# Substitutions in a minibinder against a tail assembly chaperone

The target is a tail assembly chaperone: MPIVKHTNIGFARVKQYFAPKEGKVYLTPQQVLELNSLMEYATSFRTLASAVATESQYGEHLSKLSAEEIMWVSLGGDYEVKPDFLFEMDQYITDRERRLAYENLLSAEEKTEIMAHVNALKFAVSLYLEEKKHREKRESEESVNIRLDKEGLTFNE

The starting minibinder: MSLSREEKFEKYRRDARAVARLLADDVSFREAISLMMGKNGLPASDPDLMNRYAEDIAEVMEELDQ

The two are predicted to dock like this:
Amino acid sequence: MPIVKHTNIGFARVKQYFAPKEGKVYLTPQQVLELNSLMEYATSFRTLASAVATESQYGEHLSKLSAEEIMWVSLGGDYEVKPDFLFEMDQYITDRERRLAYENLLSAEEKTEIMAHVNALKFAVSLYLEEKKHREKRESEESVNIRLDKEGLTFNE
Amino acid sequence: MSLSREEKFEKYRRDARAVARLLADDVSFREAISLMMGKNGLPASDPDLMNRYAEDIAEVMEELDQ
């Protein structure tokens, strides 16, 4: 599990402007990694504020957080990291691929076994992504139907 | 024009307090910056102006919090 690495920003009193009103701030592992990358460039509240105001140097994962969440954690506010299946599988697969590429003493049998595990895991990930896509489509259609029902607009086939 | 730290504080202390008040009223930081830029006749759609204004406001906010 990655952790937020505060260098020059942390523990500022200004973080209180961004404190969550209710509950805790939760980050994915990928959001932690992207936040750490942002803080390599945004080393003060001043530069952090301009980056957040313009959404500059955001990746895919930080863009899913509010400005308040990014500010709170960057300035030393409490957070929790959620486990993420795709992140863990990517780490596991990447480690095995690195062994195949650089470990000189692997036998042909060991290489074949490691390749079989990597291929099986990649297949499992592809099944997970396919099921997730179907679930998200179903939930989107359900949300639209609920909205149309509230407005008295339902469609017959 | 480059402004001294003291000139920025005098110029922006009211704006920085307004941003802090907007944050307390659950207005997002981006929206608060945009609103205050509009009050000052600055186009919030210009990213260079938004960068500079946000930096100046943050600097003054930090000074006010001391």
């Amino acid at each position: 599990m990655p952790i937020v690495k505060h260098t020059n920003i942390g523990f500022a009193r200004v973080k209180q402007y961004f404190a969550p009103k209710e509950g805790k701030v939760y980050l994915t592992p990928q959001q932690v990694l992207e936040l750490n990358s942002l803080m390599e460039y945004a080393t003060s509240f001043r530069t952090l504020a301009s980056a957040v105001a313009t959404e500059s140097q955001y990746g895919e994962h930080l863009s899913k957080l509010s400005a308040e969440e990014i500010m709170w954690v960057s300035l030393g506010g409490d957070y929790e990291v959620k486990p993420d299946f795709l992140f863990e599988m990517d780490q596991y697969i990447t480690d095995r691929e690195r062994r195949l590429a650089y470990e000189n003493l692997l036998s042909a049998e060991e290489k074949t076994e490691i390749m079989a595990h990597v291929n099986a895991l990649k297949f499992a990930v592809s099944l997970y992504l396919e099921e997730k896509k179907h679930r998200e489509k179903r939930e989107s259609e359900e949300s639209v139907n609920i909205r149309l029902d509230k407005e008295g607009l339902t469609f017959n086939e | 024009m480059s402004l001294s730290r003291e000139e920025k504080f005098e110029k922006y202390r009211r704006d920085a307090r307004a941003v802090a008040r907007l944050l307390a009223d659950d207005v997002s930081f981006r929206e608060a910056i945009s609103l205050m830029m509009g009050k000052n006749g600055l186009p919030a759609s210009d990213p260079d102006l938004m960068n500079r204004y946000a930096e100046d406001i943050a600097e003054v906010m930090e000074e006010l919090d001391q």

All structures and binding outcomes described here come from computational prediction, not from experiment.

Design 1. R30Y in helix 2 and A58Y in helix 3 make predicted affinity fall sharply from the starting design, our first incumbent. Binder Arg30 originally forms a salt bridge with target Glu55 and a hydrogen bond to the target's Val52 backbone, while binder Ala58 rests against target Phe45. The variant has no reliable pose, so lost polar contacts and crowding are only possible explanations.

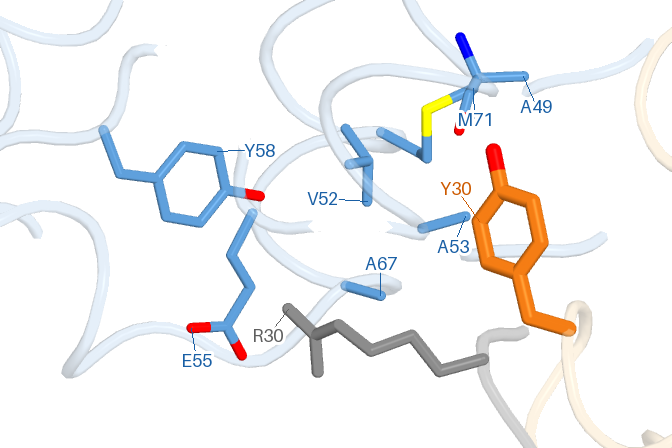
R30Y, with the old side chain gray, the new one orange and target residues, including Val52, Ala53 and Glu55, blue. The close-ups each come from a single predicted structure, whose polar contacts are dashed; a bond that most other predictions lack is treated as absent in the text.

Design 2. With P47K in helix 3, predicted affinity rises. Proline only grazes target Thr54, whereas lysine lies against it and hydrogen-bonds to its backbone. Lysine's reach and ability to donate hydrogen bonds probably explain the gain. This design becomes the incumbent.

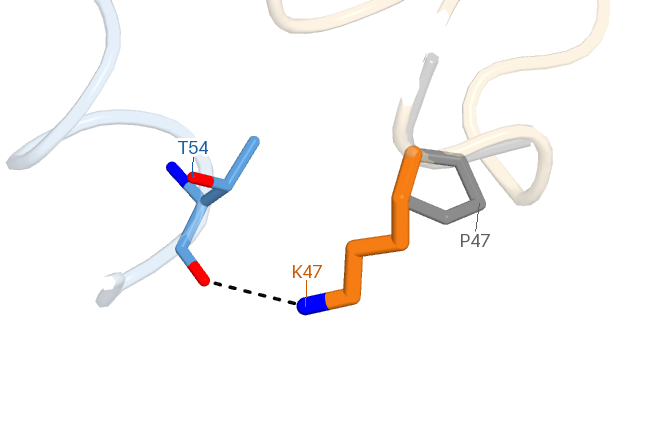
P47K beside target Thr54.

Design 3. Combining R30Q with E62Q in helix 3 brings a large fall in predicted affinity. Binder Gln30 still touches target Ala53 but loses arginine's bonds to target Glu55 and Val52, and binder Lys47 stops packing against target Thr54. Binder Gln62 keeps glutamate's contacts with target Val14 and Phe45, making position 30 the likelier cause.

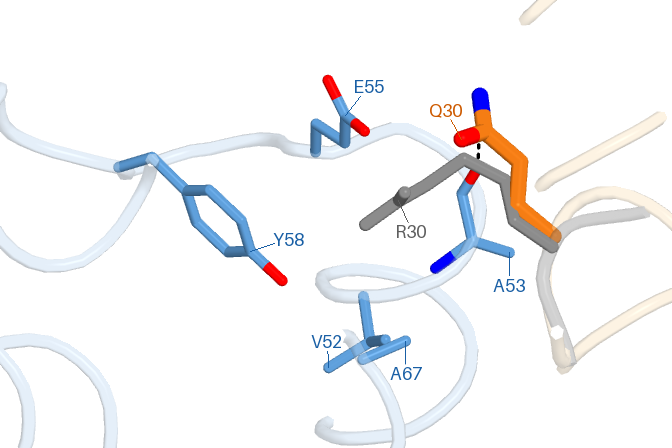
R30Q near target Val52, Ala53 and Glu55.

Design 4. L23P in helix 1 joins A54K in helix 3, and predicted affinity falls steeply. In the incumbent, Leu23 sits against target Tyr17 and Phe18, and Ala54 lightly touches target Ala49, Ser50 and Ala53. The variant cannot be placed confidently. Proline may distort the helix, or lysine may lack room.

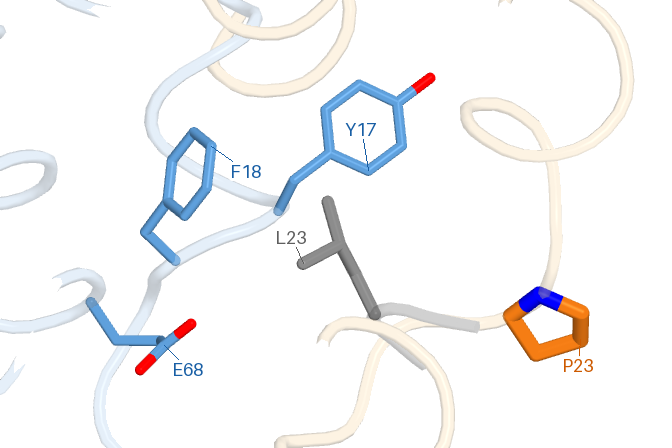
L23P, laid onto the earlier design's pose, with target Tyr17, Phe18 and Glu68.

Design 5. With L23Q and, in helix 3, M61F, predicted affinity falls far below the incumbent's. Binder Leu23 and Met61 together cover the target's aromatic Tyr17, Phe18 and Phe45. Polar glutamine may suit this surface poorly, and a rigid ring may not fit where methionine does, but no dependable pose is available to check either idea.

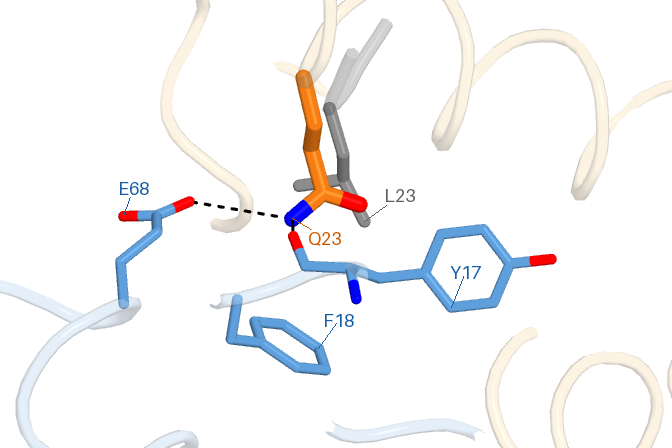
L23Q with target Tyr17, Phe18 and Glu68.

Design 6. L23I and, in helix 3, E59D make predicted affinity rise. Isoleucine keeps the contact with target Phe18 but gives up target Tyr17. Where binder Glu59 only brushes target Arg46, Asp59 packs against it and forms a salt bridge. Binder Met61 also gains a backbone hydrogen bond with target Tyr17. The new charge pair is a plausible contributor, though neither substitution is tested alone. Both carry forward.

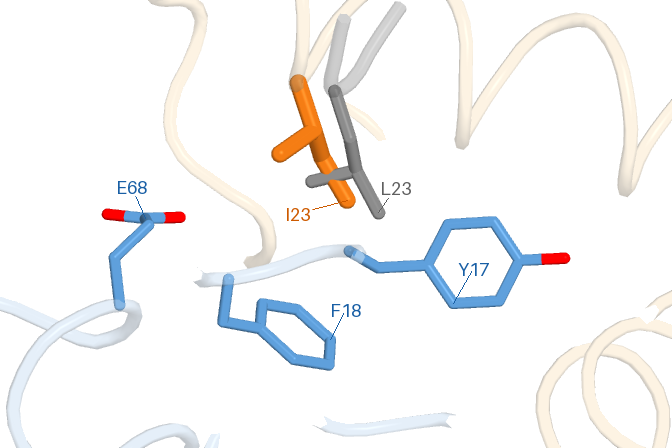
L23I with target Tyr17, Phe18 and Glu68.

Design 7. After A20P in helix 1 and D26L in the following loop, predicted affinity falls sharply. The incumbent's Ala20 touches target Tyr17, and its Asp26 forms a salt bridge with target Lys21. Leucine cannot pair with that charge, and proline tends to break helices. With no trustworthy pose, the cause stays open.

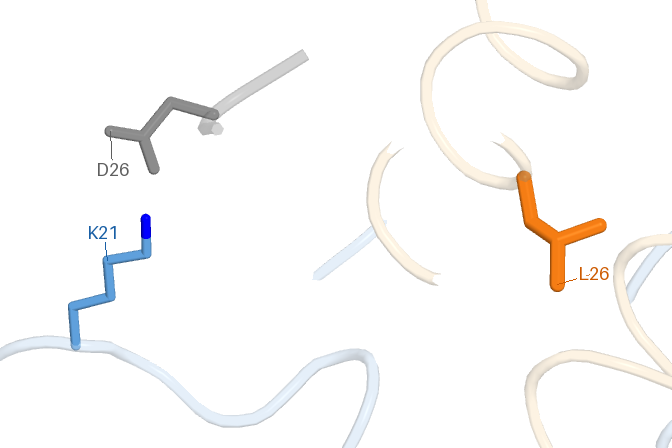
D26L, laid onto the earlier design's pose, beside target Lys21.

Design 8. A54Y and D65E, both in helix 3, produce a steep fall in predicted affinity. Beforehand, binder Ala54 lies against target Ser50, and binder Asp65 against target Arg13 and Val14. The new arrangement is uncertain, but tyrosine may be too large for the space alanine occupies.

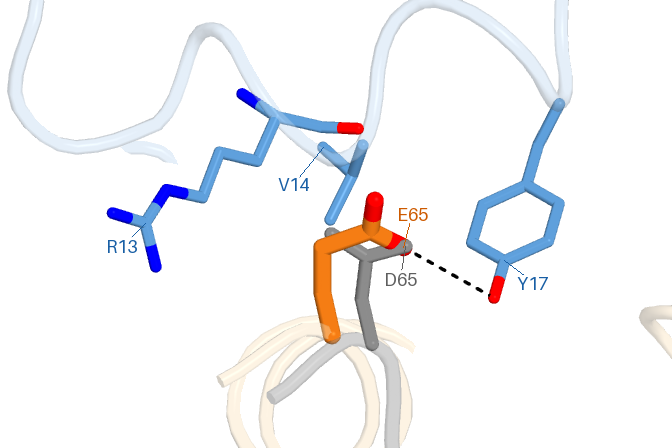
D65E with target Arg13, Val14 and Tyr17.

Design 9. When F29M in helix 2 accompanies N51H in helix 3, predicted affinity falls heavily. Binder Phe29 nestles among target Phe18, Ala49 and Met71, and binder Asn51 hydrogen-bonds to target Thr54. Methionine may fill that hydrophobic site less well than a ring, although the variant yields no convincing complex to inspect.

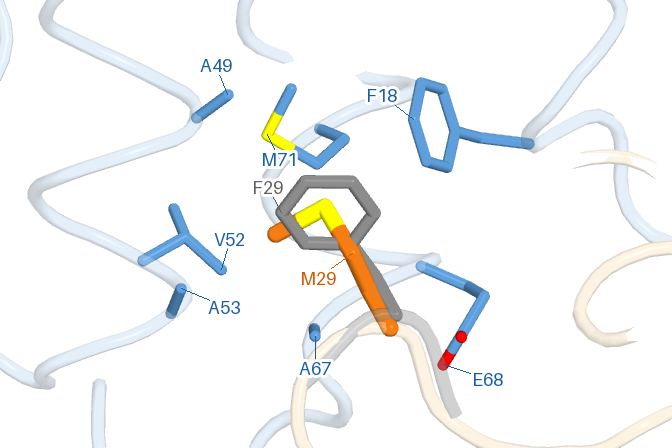
F29M among target residues including Phe18, Ala49, Glu68 and Met71.

Design 10. With I23W and K47T, predicted affinity falls by a wide margin. The incumbent's Ile23 contacts target Phe18, while its Lys47 now only skims target Thr54. Tryptophan's bulk is a reasonable suspect, but the variant's contacts cannot be assigned reliably.

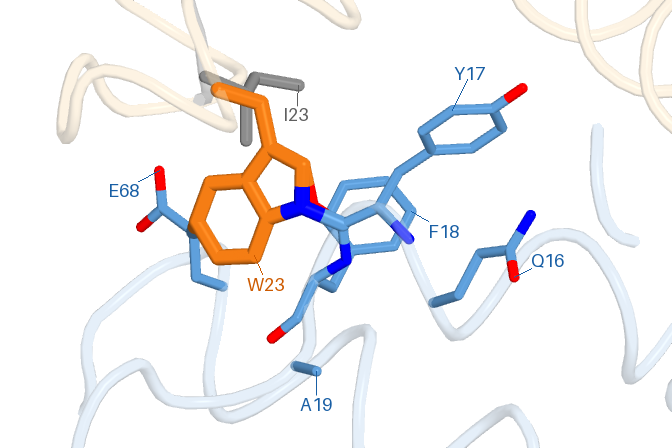
I23W near target Tyr17, Phe18 and Glu68.

Design 11. E55T and E62Y in helix 3 cause predicted affinity to fall sharply. Binder Thr55 still touches target Arg46 but loses glutamate's salt bridge to it and its contact with target Ser50. Binder Tyr62, like glutamate, touches target Val14, and binder Asn51 shifts its hydrogen bond from target Thr54 to Ser50. The losses at position 55 may matter, though tyrosine could also contribute.

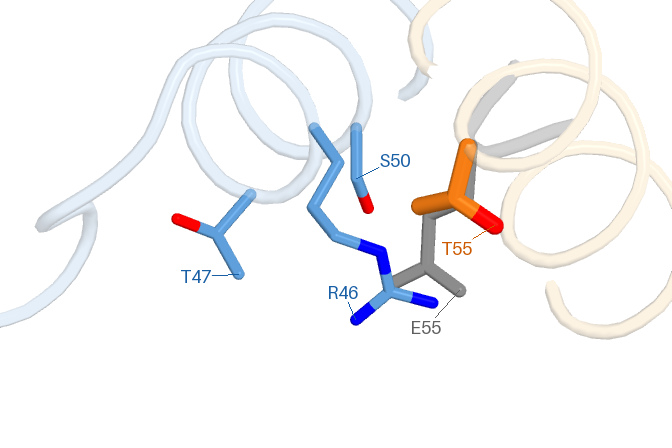
E55T with target Arg46, Thr47 and Ser50.

Design 12. With M61I alone, predicted affinity falls. Isoleucine touches target Tyr17 and Phe45, but methionine's backbone hydrogen bond with Tyr17 disappears, as does the one between binder Ala24 and target Lys21. Branching close to the backbone may shift how the binder sits.

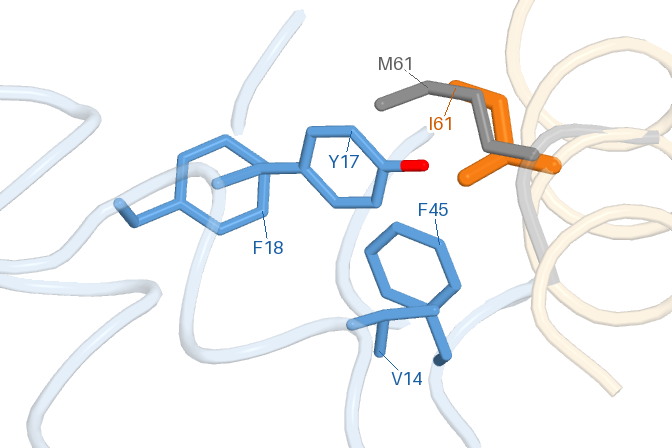
M61I with target Val14, Tyr17, Phe18 and Phe45.

Design 13. A24V in helix 1 and S28T in the adjoining loop give a large fall in predicted affinity. In the incumbent, Ala24 makes a backbone hydrogen bond with target Lys21, and Ser28 grazes target Glu68. Both replacements add branching that may crowd this turn, a tentative reading since no clear pose emerges.

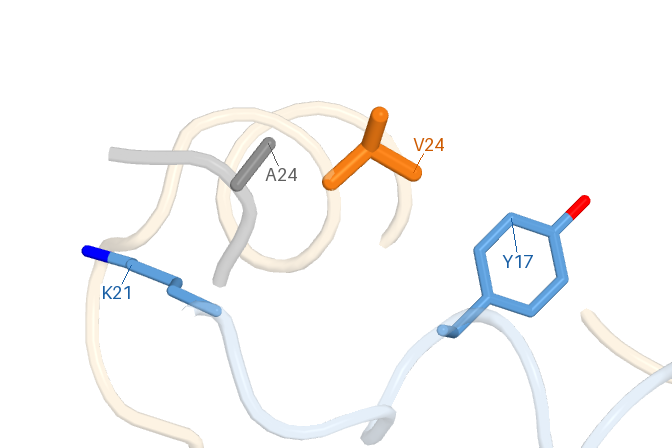
A24V with target Tyr17 and Lys21.

Design 14. M50F in helix 3 makes predicted affinity fall steeply. Binder Met50 lies across target Ala53 and Thr54, whereas the variant finds no well-defined placement. This single substitution suggests that the surface accommodates a flexible chain better than a broad ring.

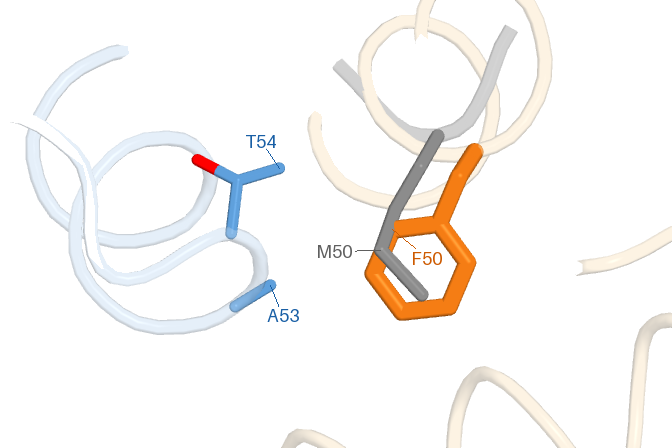
M50F with target Ala53 and Thr54.

Design 15. M61F returns on its own, and predicted affinity falls sharply. The ring contacts target Tyr17 and Phe45, but the backbone hydrogen bond with Tyr17 is lost, and binder Glu62 moves from target Val14 to Phe11. As with isoleucine, hydrophobicity seems insufficient without methionine's shape. M61F could therefore account for design 5, leaving the effect of L23Q unknown.

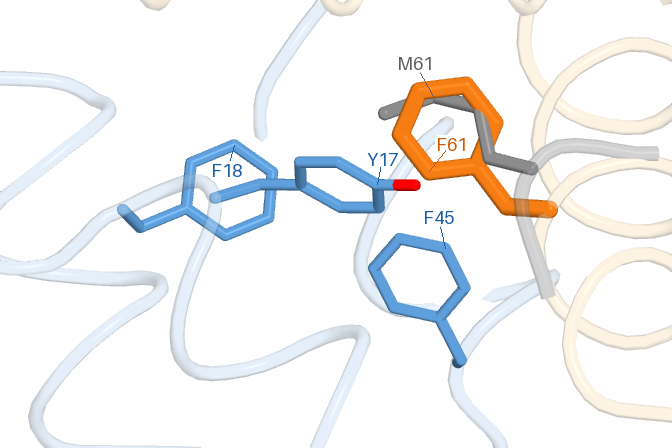
M61F with target Tyr17, Phe18 and Phe45.

Design 16. Pairing A20L with D65E leads to a fall in predicted affinity. Binder Leu20 retains contact with target Tyr17, while binder Glu65 leaves target Arg13 and hydrogen-bonds to that tyrosine. Meanwhile, binder Ile23 loses target Phe18, and binder Met61 loses its backbone hydrogen bond. The longer side chains may displace their neighbours.

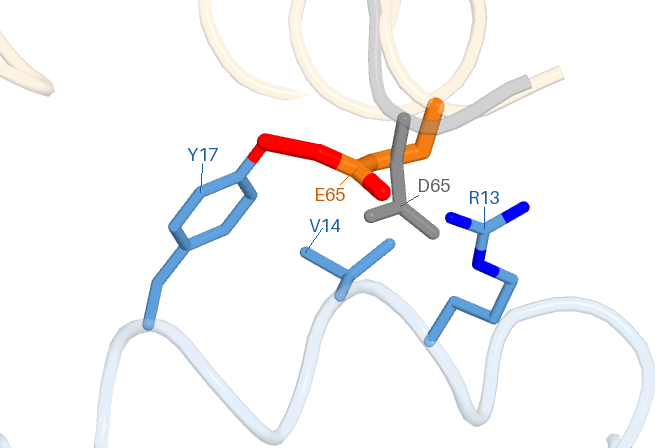
D65E with target Arg13, Val14 and Tyr17.

Design 17. E62S and D65S leave predicted affinity about unchanged. Binder Ser62 touches target Val14 more lightly than glutamate does, while binder Ser65 keeps target Arg13 and Val14 and adds Tyr17. Neither negative charge appears essential. The incumbent remains design 6.

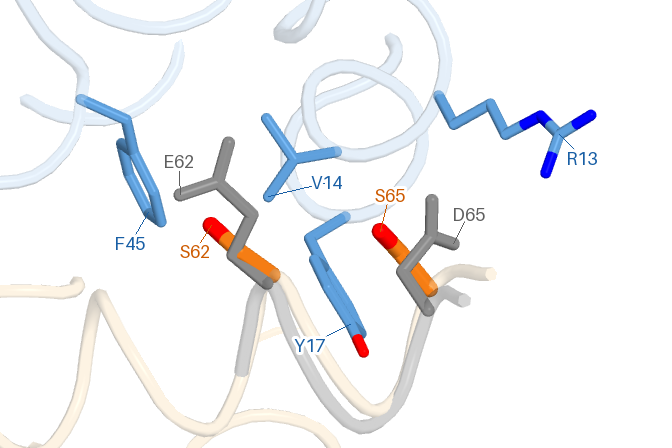
D65S and E62S with target Arg13, Val14, Tyr17 and Phe45.

Design 18. With D26G and N51A, predicted affinity rises. Binder Gly26 gives up the salt bridge to target Lys21 and makes no lasting contact. Binder Ala51 loses the hydrogen bond to target Thr54 and only brushes it and Ser50. The contacts do not explain the gain, though glycine might relax the loop. Both substitutions enter the incumbent.

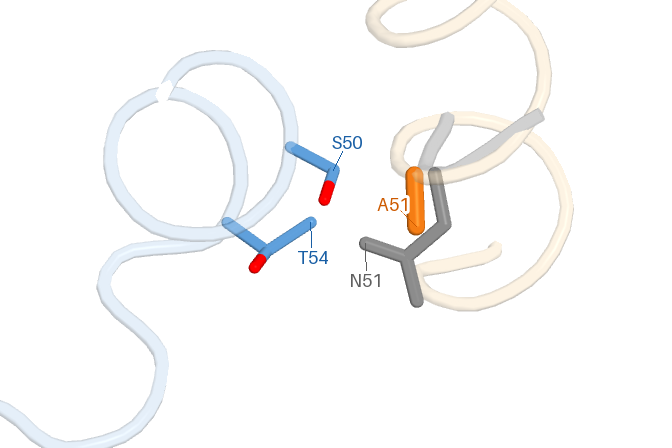
N51A with target Ser50 and Thr54.

Design 19. Under E55R and E62V, predicted affinity holds roughly level, so the incumbent stays. Binder Arg55 still packs against target Arg46 and Ser50, but neighbouring positive charges replace the salt bridge. Binder Val62 trades target Val14 for Phe11 and Phe45, and binder Ala58 gains target Arg46. New packing may offset repulsion, or reach may matter more than charge at position 55, which would also fit design 11.

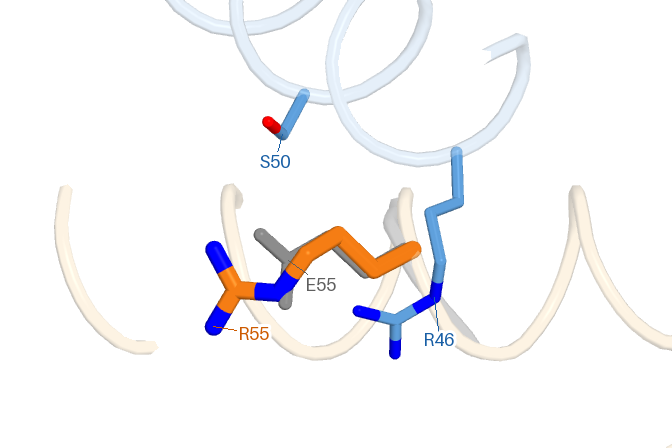
E55R with target Arg46 and Ser50.

The best overall is design 18, which carries L23I, D26G, P47K, N51A and E59D and has far higher predicted affinity than the start: MSLSREEKFEKYRRDARAVARLIADGVSFREAISLMMGKNGLPASDKDLMARYAEDIADVMEELDQ

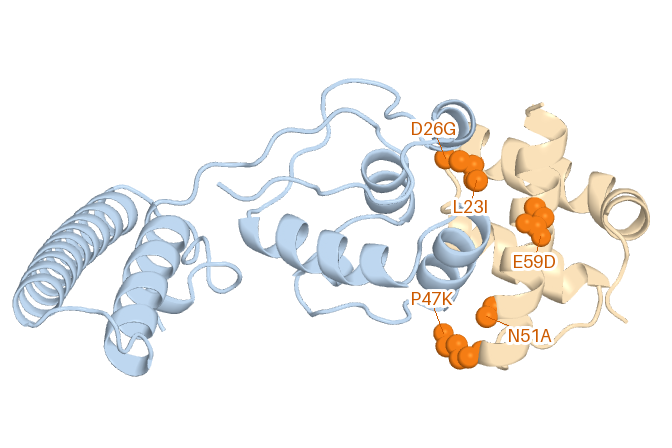
The final complex, with the target pale blue, the binder pale orange and side chains that differ from the start as orange spheres.

Against this target, the predictions favor closely fitted hydrophobic side chains. Binder Phe29 covers target Phe18, Ala49 and Met71, with binder Ile23 also meeting Phe18. Flexible methionine is preferred at binder position 61, against target Tyr17 and Phe45, and at position 50, against target Ala53 and Thr54. Binder positions 20, 24, 54 and 58 seem best kept as alanine, although their replacements appear only in pairs.

Around this core, the predictions favor binder Arg30 by target Ala53 and Glu55, binder Lys47 by target Thr54, and binder Asp59 plus a long side chain at 55 by target Arg46. Binder positions 26 and 51 do well together as glycine and alanine, and 62 and 65 tolerate serine. The clearest things to avoid are phenylalanine at 50 or 61 and isoleucine at 61. Less certainly, the predictions also disfavor proline in helix 1, tryptophan at 23 and added bulk at the close-fitting alanines.